# Side-chain replacements in a minibinder against a bacterial carrier domain

The starting design is a 70-residue minibinder that lays two helices against a bacterial carrier domain-containing protein, whose sequence here may represent a single domain.

Target sequence: MNLRETTLAAIAKVSKVDVVGIRPDMDLVADLGFDSAKALELLVELEEALGIEISDEQAARLNSVGDILAIVDGM

Starting design: MSPSERERRRERLLRYLAKLDIDQRDFEVTMKRLKRDPAGFTRAELERMERDFYRQQRELREFIREKLAQ

In silico complex, binder last:
């Protein structure tokens, strides 16, 4: 799986939404139902799947699926 | 995974567990205050908040421990 597919799979796993239904414009809270617990779970899942560390500053700026994909695109 | 990458990953996961310890301590201080002075919360609401918090704590710790074991 490429990095983009890996990222979408992690989001799908944590949100419990089928990966085919996840779109870049979706808001993590409003569209995918994230609360603080799911946000930490996603952060850990992304760091593990991608082999990266996401700072608190970076994490605070992640509001949409597209924001997360931008991290991978900058890799 | 190289040995240094494995060690950094372990340290990062342990830091998340430490953060959960801090969050739990802060929650317990707040809950102790609310049990003394409920600020409009009912007894049932406070009990639900406690149940939900500790369930989430257990689930997150289990999740992180599973990652540590991999």
């Amino acid at each position: 799986m490429n990095l983009r597919e890996t990222t979408l799979a992690a989001i799908a796993k944590v949100s419990k939404v089928d990966v085919v239904g996840i779109r870049p414009d979706m808001d993590l809270v409003a569209d995918l139902g994230f609360d603080s617990a799911k946000a930490l779970e996603l952060l850990v899942e992304l760091e593990e799947a991608l082999g990266i560390e996401i700072s608190d500053e970076q994490a605070a700026r992640l509001n949409s699926v597209g924001d997360i994909l931008a991290i991978v695109d900058g890799m | 995974m190289s040995p240094s990458e494995r060690e950094r990953r372990r340290e990062r996961l342990l830091r998340y567990l430490a953060k959960l310890d801090i969050d739990q301590r802060d929650f317990e201080v707040t809950m102790k205050r609310l049990k003394r002075d409920p600020a409009g919360f009912t007894r049932a609401e406070l009990e639900r908040m406690e149940r939900d918090f500790y369930r989430q704590q257990r689930e997150l710790r289990e999740f992180i421990r599973e990652k540590l074991a991999q």

The target site is mostly helical, with a nonpolar patch bordered by glutamates. From the binder's first helix, Arg9 forms a salt bridge with target Glu48, Arg12 with Glu47 and Glu48, and Arg15 with Glu53. Binder Tyr16 rests against target Leu40, Val44 and Glu47, hydrogen-bonding to the last.

From the second helix, Gln56 and Leu60 meet target Ala37, while Phe63 covers target Glu41, Val44 and Glu45. Binder Lys67 pairs with target Glu45, close to the like charge of target Lys13.

All structures and outcomes here come from computation, and none is measured experimentally. Each variant is built on the incumbent, the best design so far, and compared with it.

## Tyr16→Gly

Tyr16→Gly leaves the binder's predicted hold on the target about as it was. The ring's packing and its hydrogen bond to target Glu47 disappear, and glycine only grazes target Leu40. The binder shifts: Arg8 replaces Arg15 as the partner of target Glu53, and Arg12 moves its packing to target Leu40. This rearrangement may offset the missing ring. The starting design remains the incumbent.

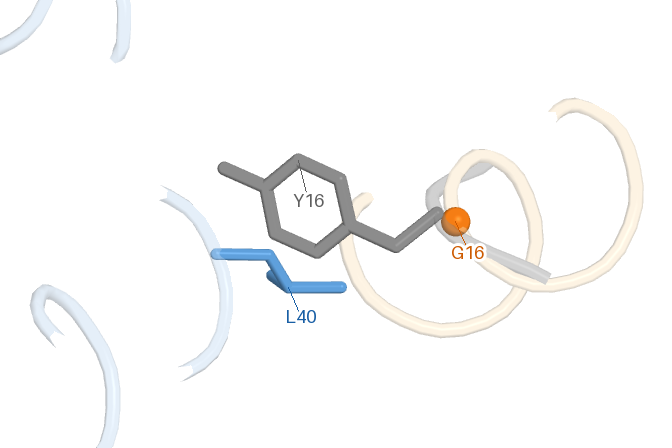
Tyr16→Gly near target Leu40, with the old binder laid onto the new pose, the old side chain gray, the new one orange and the target blue. Only one of the repeated predictions is pictured each time, with dashes for its possible hydrogen bonds; the text follows the consensus of the predictions, so the two can differ.

## Arg12→Asn

The binding outlook for Arg12→Asn is likely neutral. The shorter, uncharged amide gives up the salt bridges to target Glu47 and Glu48 and just brushes Glu47, Ile52 and Glu53. New bridges may compensate, joining binder Arg15, Lys19 and Lys67 to target Glu47, Asp56 and Glu48, respectively. The replacement is not carried forward.

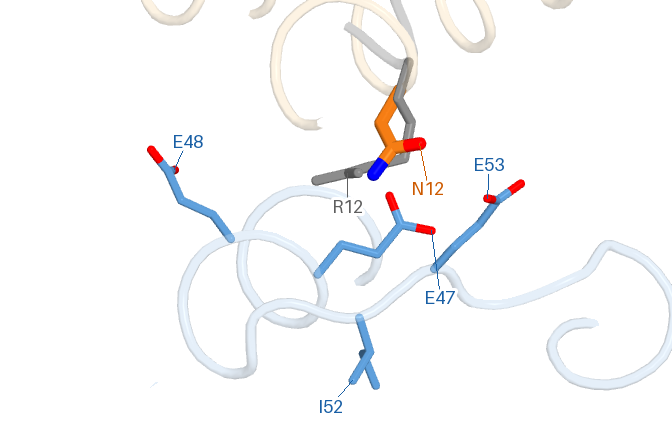
Arg12→Asn with target Glu47, Glu48, Ile52 and Glu53.

## Gln56→Leu

Gln56→Leu is expected to lower affinity for the target. Glutamine sits against target Ala37, whereas the leucine variant cannot be placed reliably. Leucine might seem a good match for alanine, but target Asp35 and Lys38 lie nearby, and their charges may favor an amide that can hydrogen-bond. Gln56 stays.

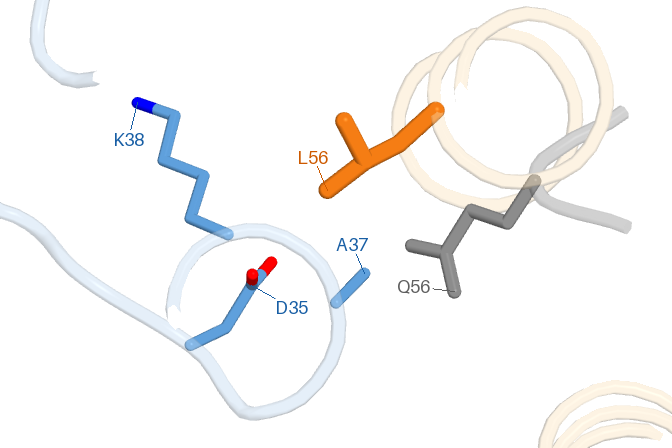
Gln56→Leu with target Asp35, Ala37 and Lys38.

## Lys67→His

If Lys67→His is introduced, the predicted verdict is impaired binding. No dependable bound arrangement emerges. Histidine should ease any repulsion from target Lys13, but it is shorter and mostly uncharged, so it probably cannot replace the salt bridge to target Glu45. The incumbent keeps its lysine.

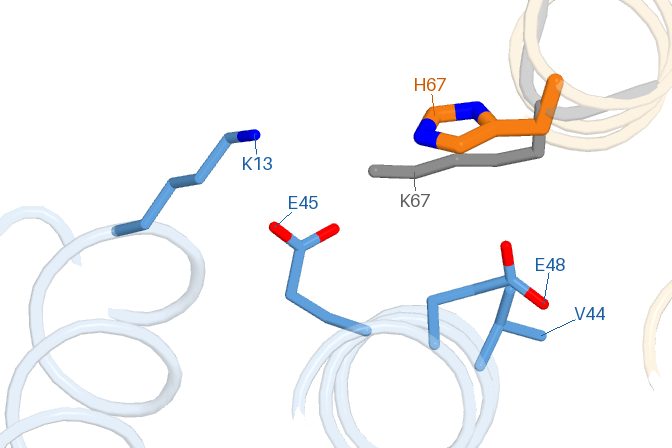
Lys67→His laid onto the earlier design's pose, with target Lys13, Val44, Glu45 and Glu48.

## Arg9→Glu

Compared with the incumbent, the binder carrying Arg9→Glu shows a loss of computed affinity. Arginine both lies against target Glu48 and pairs with its charge. The variant's position on the target is uncertain, but a carboxylate facing this acidic stretch would plausibly turn attraction into repulsion. Arg9 is retained.

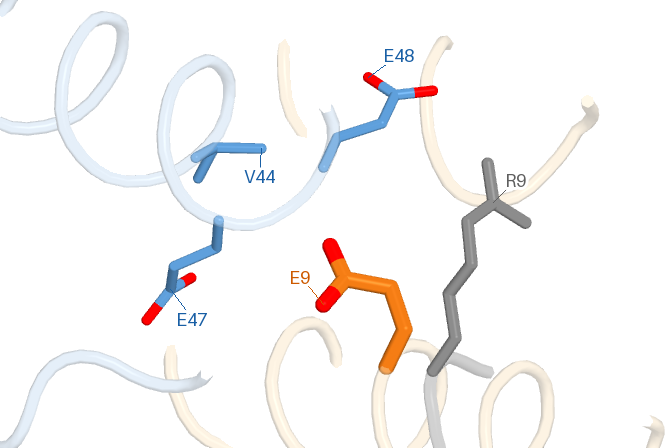
Arg9→Glu with target Val44, Glu47 and Glu48.

## Arg15→Lys

Arg15→Lys leaves the modelled grip essentially unchanged. Lysine keeps the positive charge but loses the salt bridge to target Glu53 and finds no lasting partner. Binder Arg12 also stops packing against target Glu47. These contacts appear dispensable here, and the incumbent stands.

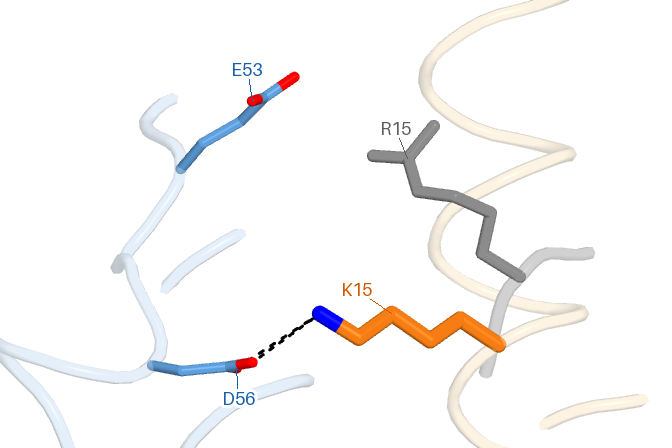
Arg15→Lys with target Glu53 and Asp56.

## Arg12→Lys

For Arg12→Lys, the predicted binding outlook is negative. Arginine bridges target Glu47 and Glu48, while the lysine variant yields no trustworthy complex. Positive charge alone is apparently insufficient. Arginine's broad guanidinium group may span the glutamates better, although the tolerated asparagine suggests that those bridges are not essential. Arg12 stays.

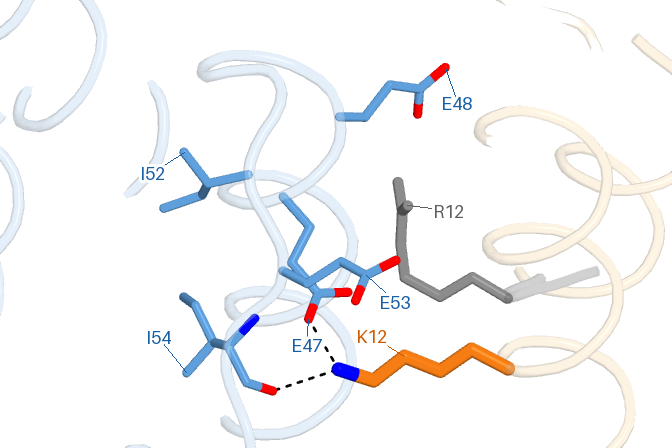
Arg12→Lys with target Glu47, Glu48, Ile52, Glu53 and Ile54.

## Arg12→Ala

Arg12→Ala is expected to weaken binding. A methyl group cannot reproduce arginine's salt bridges or its reach toward target Glu47 and Glu53, and the variant's placement is unresolved. Unlike asparagine, alanine also offers this acidic surface no polar group, which may matter. The incumbent is unchanged.

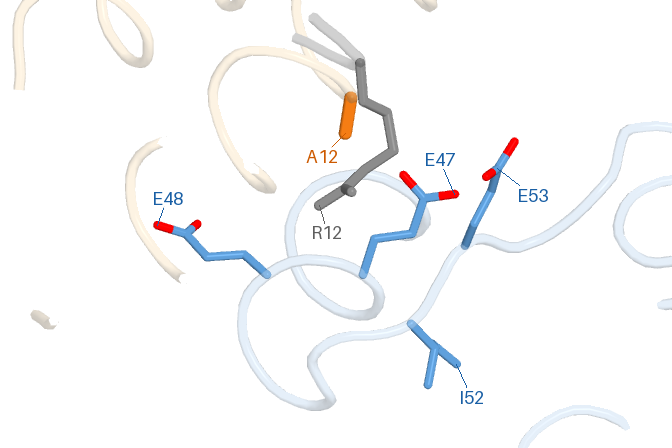
Arg12→Ala with target Glu47, Glu48, Ile52 and Glu53.

## Tyr16→Asn

With Tyr16→Asn, the computed verdict is impairment. The ring that covers target Leu40 and Val44 is gone, and no convincing fit is found. Since glycine is tolerated, ring loss alone cannot explain this. A polar amide may sit poorly on the nonpolar patch without allowing the shift seen with glycine. Tyr16 is kept.

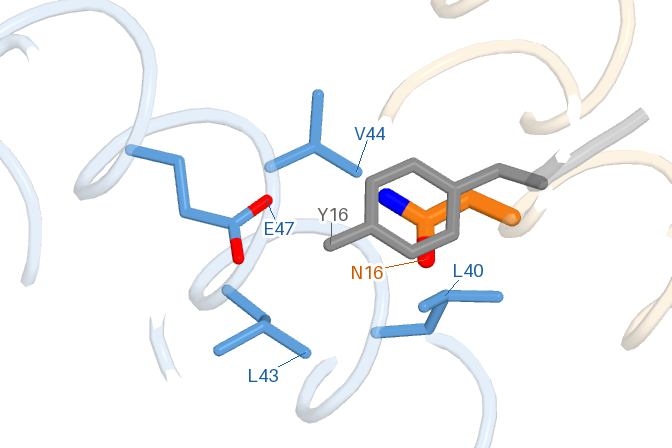
Tyr16→Asn with target Leu40, Leu43, Val44 and Glu47.

## Arg12→Tyr

Against the incumbent, the Arg12→Tyr variant loses predicted affinity. A rigid, neutral ring replaces the flexible partner of target Glu47 and Glu48, and the binder finds no clear seat. Arginine stays. The contacts do not fully explain why asparagine matches it when lysine, alanine and tyrosine fall short.

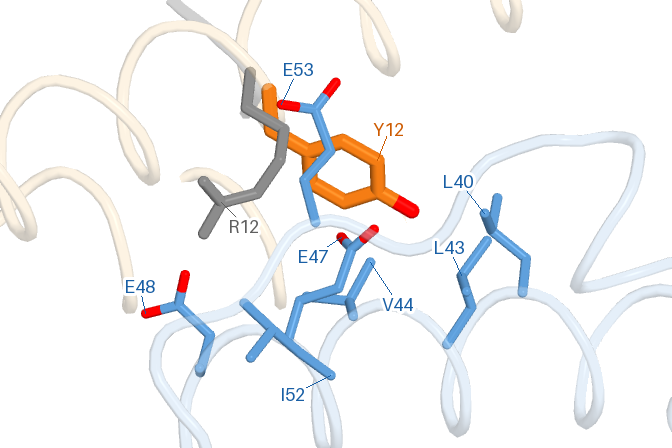
Arg12→Tyr laid onto the earlier design's pose, with target residues including Val44, Glu47, Glu48 and Glu53.

## Thr42→Ala

Thr42→Ala leaves the predicted hold much as before. This position lies in a binder loop, where neither side chain maintains contact with the target. Binder Lys67 gains packing against target Val44, without an evident benefit. The replacement is not adopted.

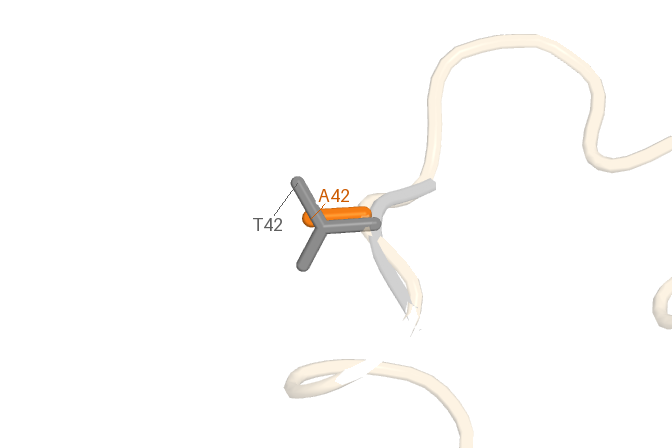
Thr42→Ala, with the old binder laid onto the new pose and no target residue close enough to draw.

## Gln24→Glu

The outlook for Gln24→Glu is likely neutral for binding. The position is on the first helix, but neither residue engages the target steadily. In contrast to binder position 9, an added negative charge seems harmless here, presumably because it is away from the acidic surface. Gln24 remains.

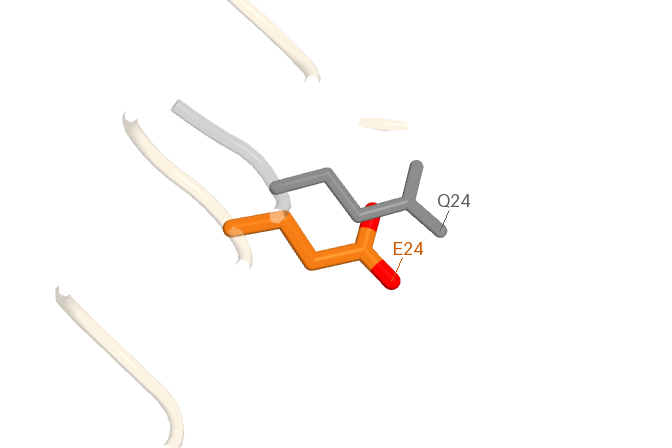
Gln24→Glu, with no target residue close enough to draw.

## Ile64→Leu

Ile64→Leu is expected to raise affinity for the target. Isoleucine, on the second helix, has no persistent target contact, and leucine only lightly meets target Val44. More happens around it: binder Leu13 and Lys67 now settle against Val44, and Lys67 bridges to target Glu48. Binder Arg9 loses its packing on Glu48, and Arg15 its bridge to target Glu53.

Moving the side-chain branch one carbon outward may let both helices close more snugly around target Val44. This variant becomes the incumbent.

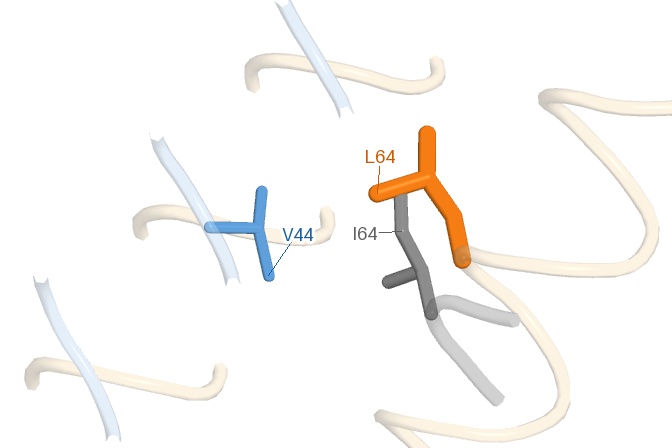
Ile64→Leu with target Val44.

## Phe63→Ile

If Phe63→Ile is added, the prediction is a severe impairment of binding. Phenylalanine spreads across target Glu41, Val44 and Glu45, and without it no reliable complex is obtained. Isoleucine is also hydrophobic, but its smaller, branched shape probably cannot cover the valine and the glutamates' carbon stems as a flat ring does. Phe63 stays.

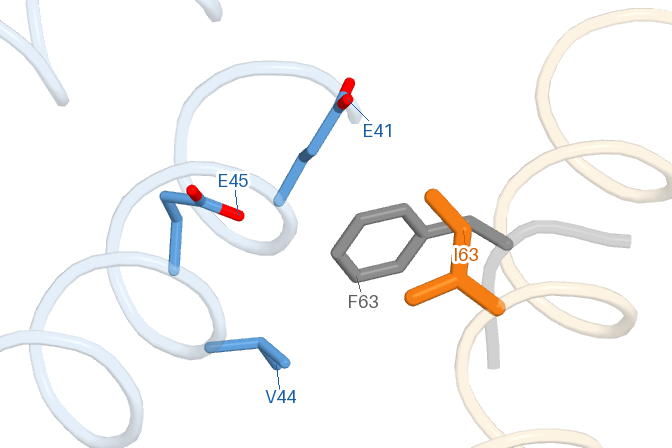
Phe63→Ile with target Glu41, Val44 and Glu45.

## Leu60→Ser

Relative to the incumbent, the binder carrying Leu60→Ser shows a large gain in predicted affinity. In the incumbent, leucine lies against target Ala37 and Leu40. Serine instead nestles against target Glu41 and hydrogen-bonds to it.

Elsewhere, binder Arg8 and Arg15 gain bridges to target Glu53 and Asp56, respectively, and binder Lys19 meets target Leu40. Binder Arg12 releases target Glu53, and Gln56 leaves target Ala37. The gain may reflect both the new hydrogen bond and the room a smaller side chain gives the helices to resettle. This variant, which retains Leu64, becomes the incumbent.

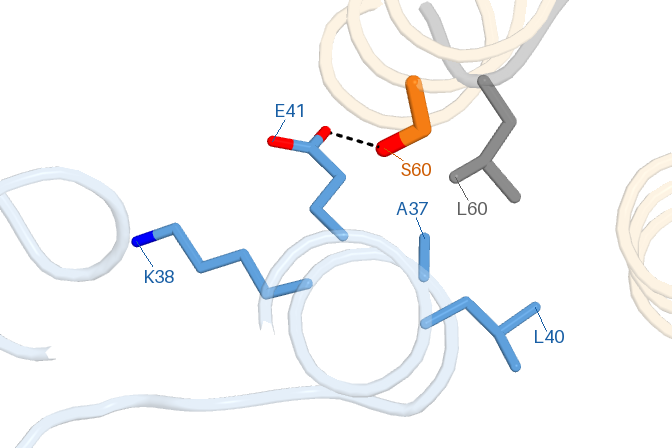
Leu60→Ser with target Ala37, Lys38, Leu40 and Glu41.

## Lys67→Leu

Lys67→Leu leaves the modelled hold far looser. The incumbent's lysine rests on target Val44 and pairs with target Glu48, while the variant has no well-defined bound position. Leucine could supply nonpolar contact but no salt bridge. Together with the histidine result, this suggests that the position needs reach and positive charge. Lys67 is retained.

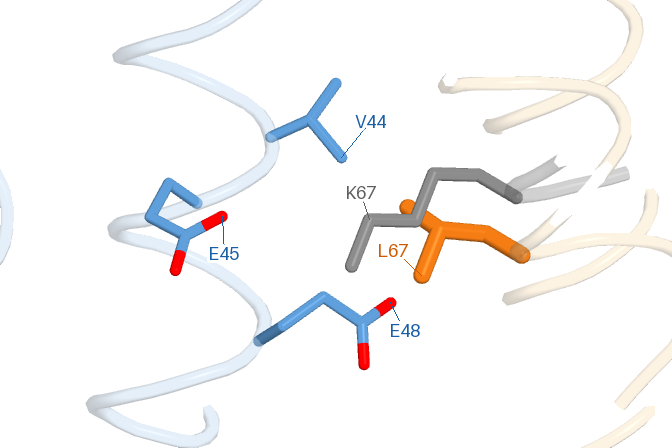
Lys67→Leu with target Val44, Glu45 and Glu48.

## The final design and what the target favors

The best design carries Ile64→Leu and Leu60→Ser. It ranks far above the start in predicted binding, and its interface is modelled with confidence.

Final sequence: MSPSERERRRERLLRYLAKLDIDQRDFEVTMKRLKRDPAGFTRAELERMERDFYRQQRESREFLREKLAQ

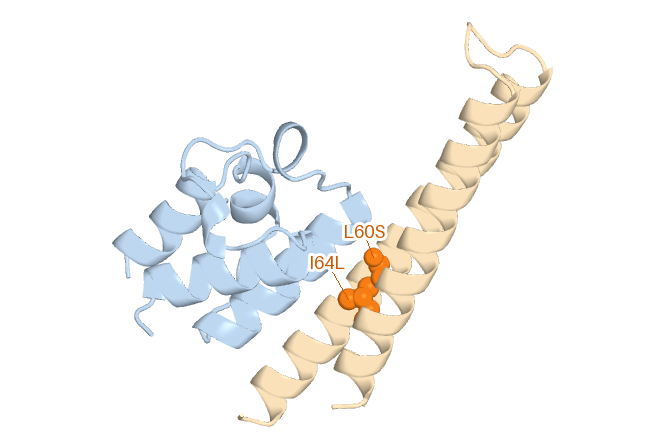
The whole final complex, with the target pale blue, the binder pale orange and the side chains that differ from the start as orange spheres.

The predictions favor nonpolar cover over target Leu40 and Val44. Binder Leu13, Tyr16, Leu20 and Phe63 provide much of it, although Leu13 and Leu20 are not themselves varied. Position 63 strongly prefers phenylalanine's ring to isoleucine, and position 64 prefers leucine to isoleucine. Position 16 tolerates glycine with a shifted pose, but not asparagine.

Near target Glu41, the predictions favor polar side chains. Binder Ser60 and Gln56 both hydrogen-bond to it in the final model, and leucine fares worse at either position.

Along the acidic border, they favor lysine at binder position 67 and, as tested in the starting design, arginine at 9 and arginine or asparagine at 12. The replacements at 15, 24 and 42 make little difference. The changes to avoid on this border are a negative charge at 9, loss of the long positive side chain at 67, and lysine, alanine or tyrosine at 12.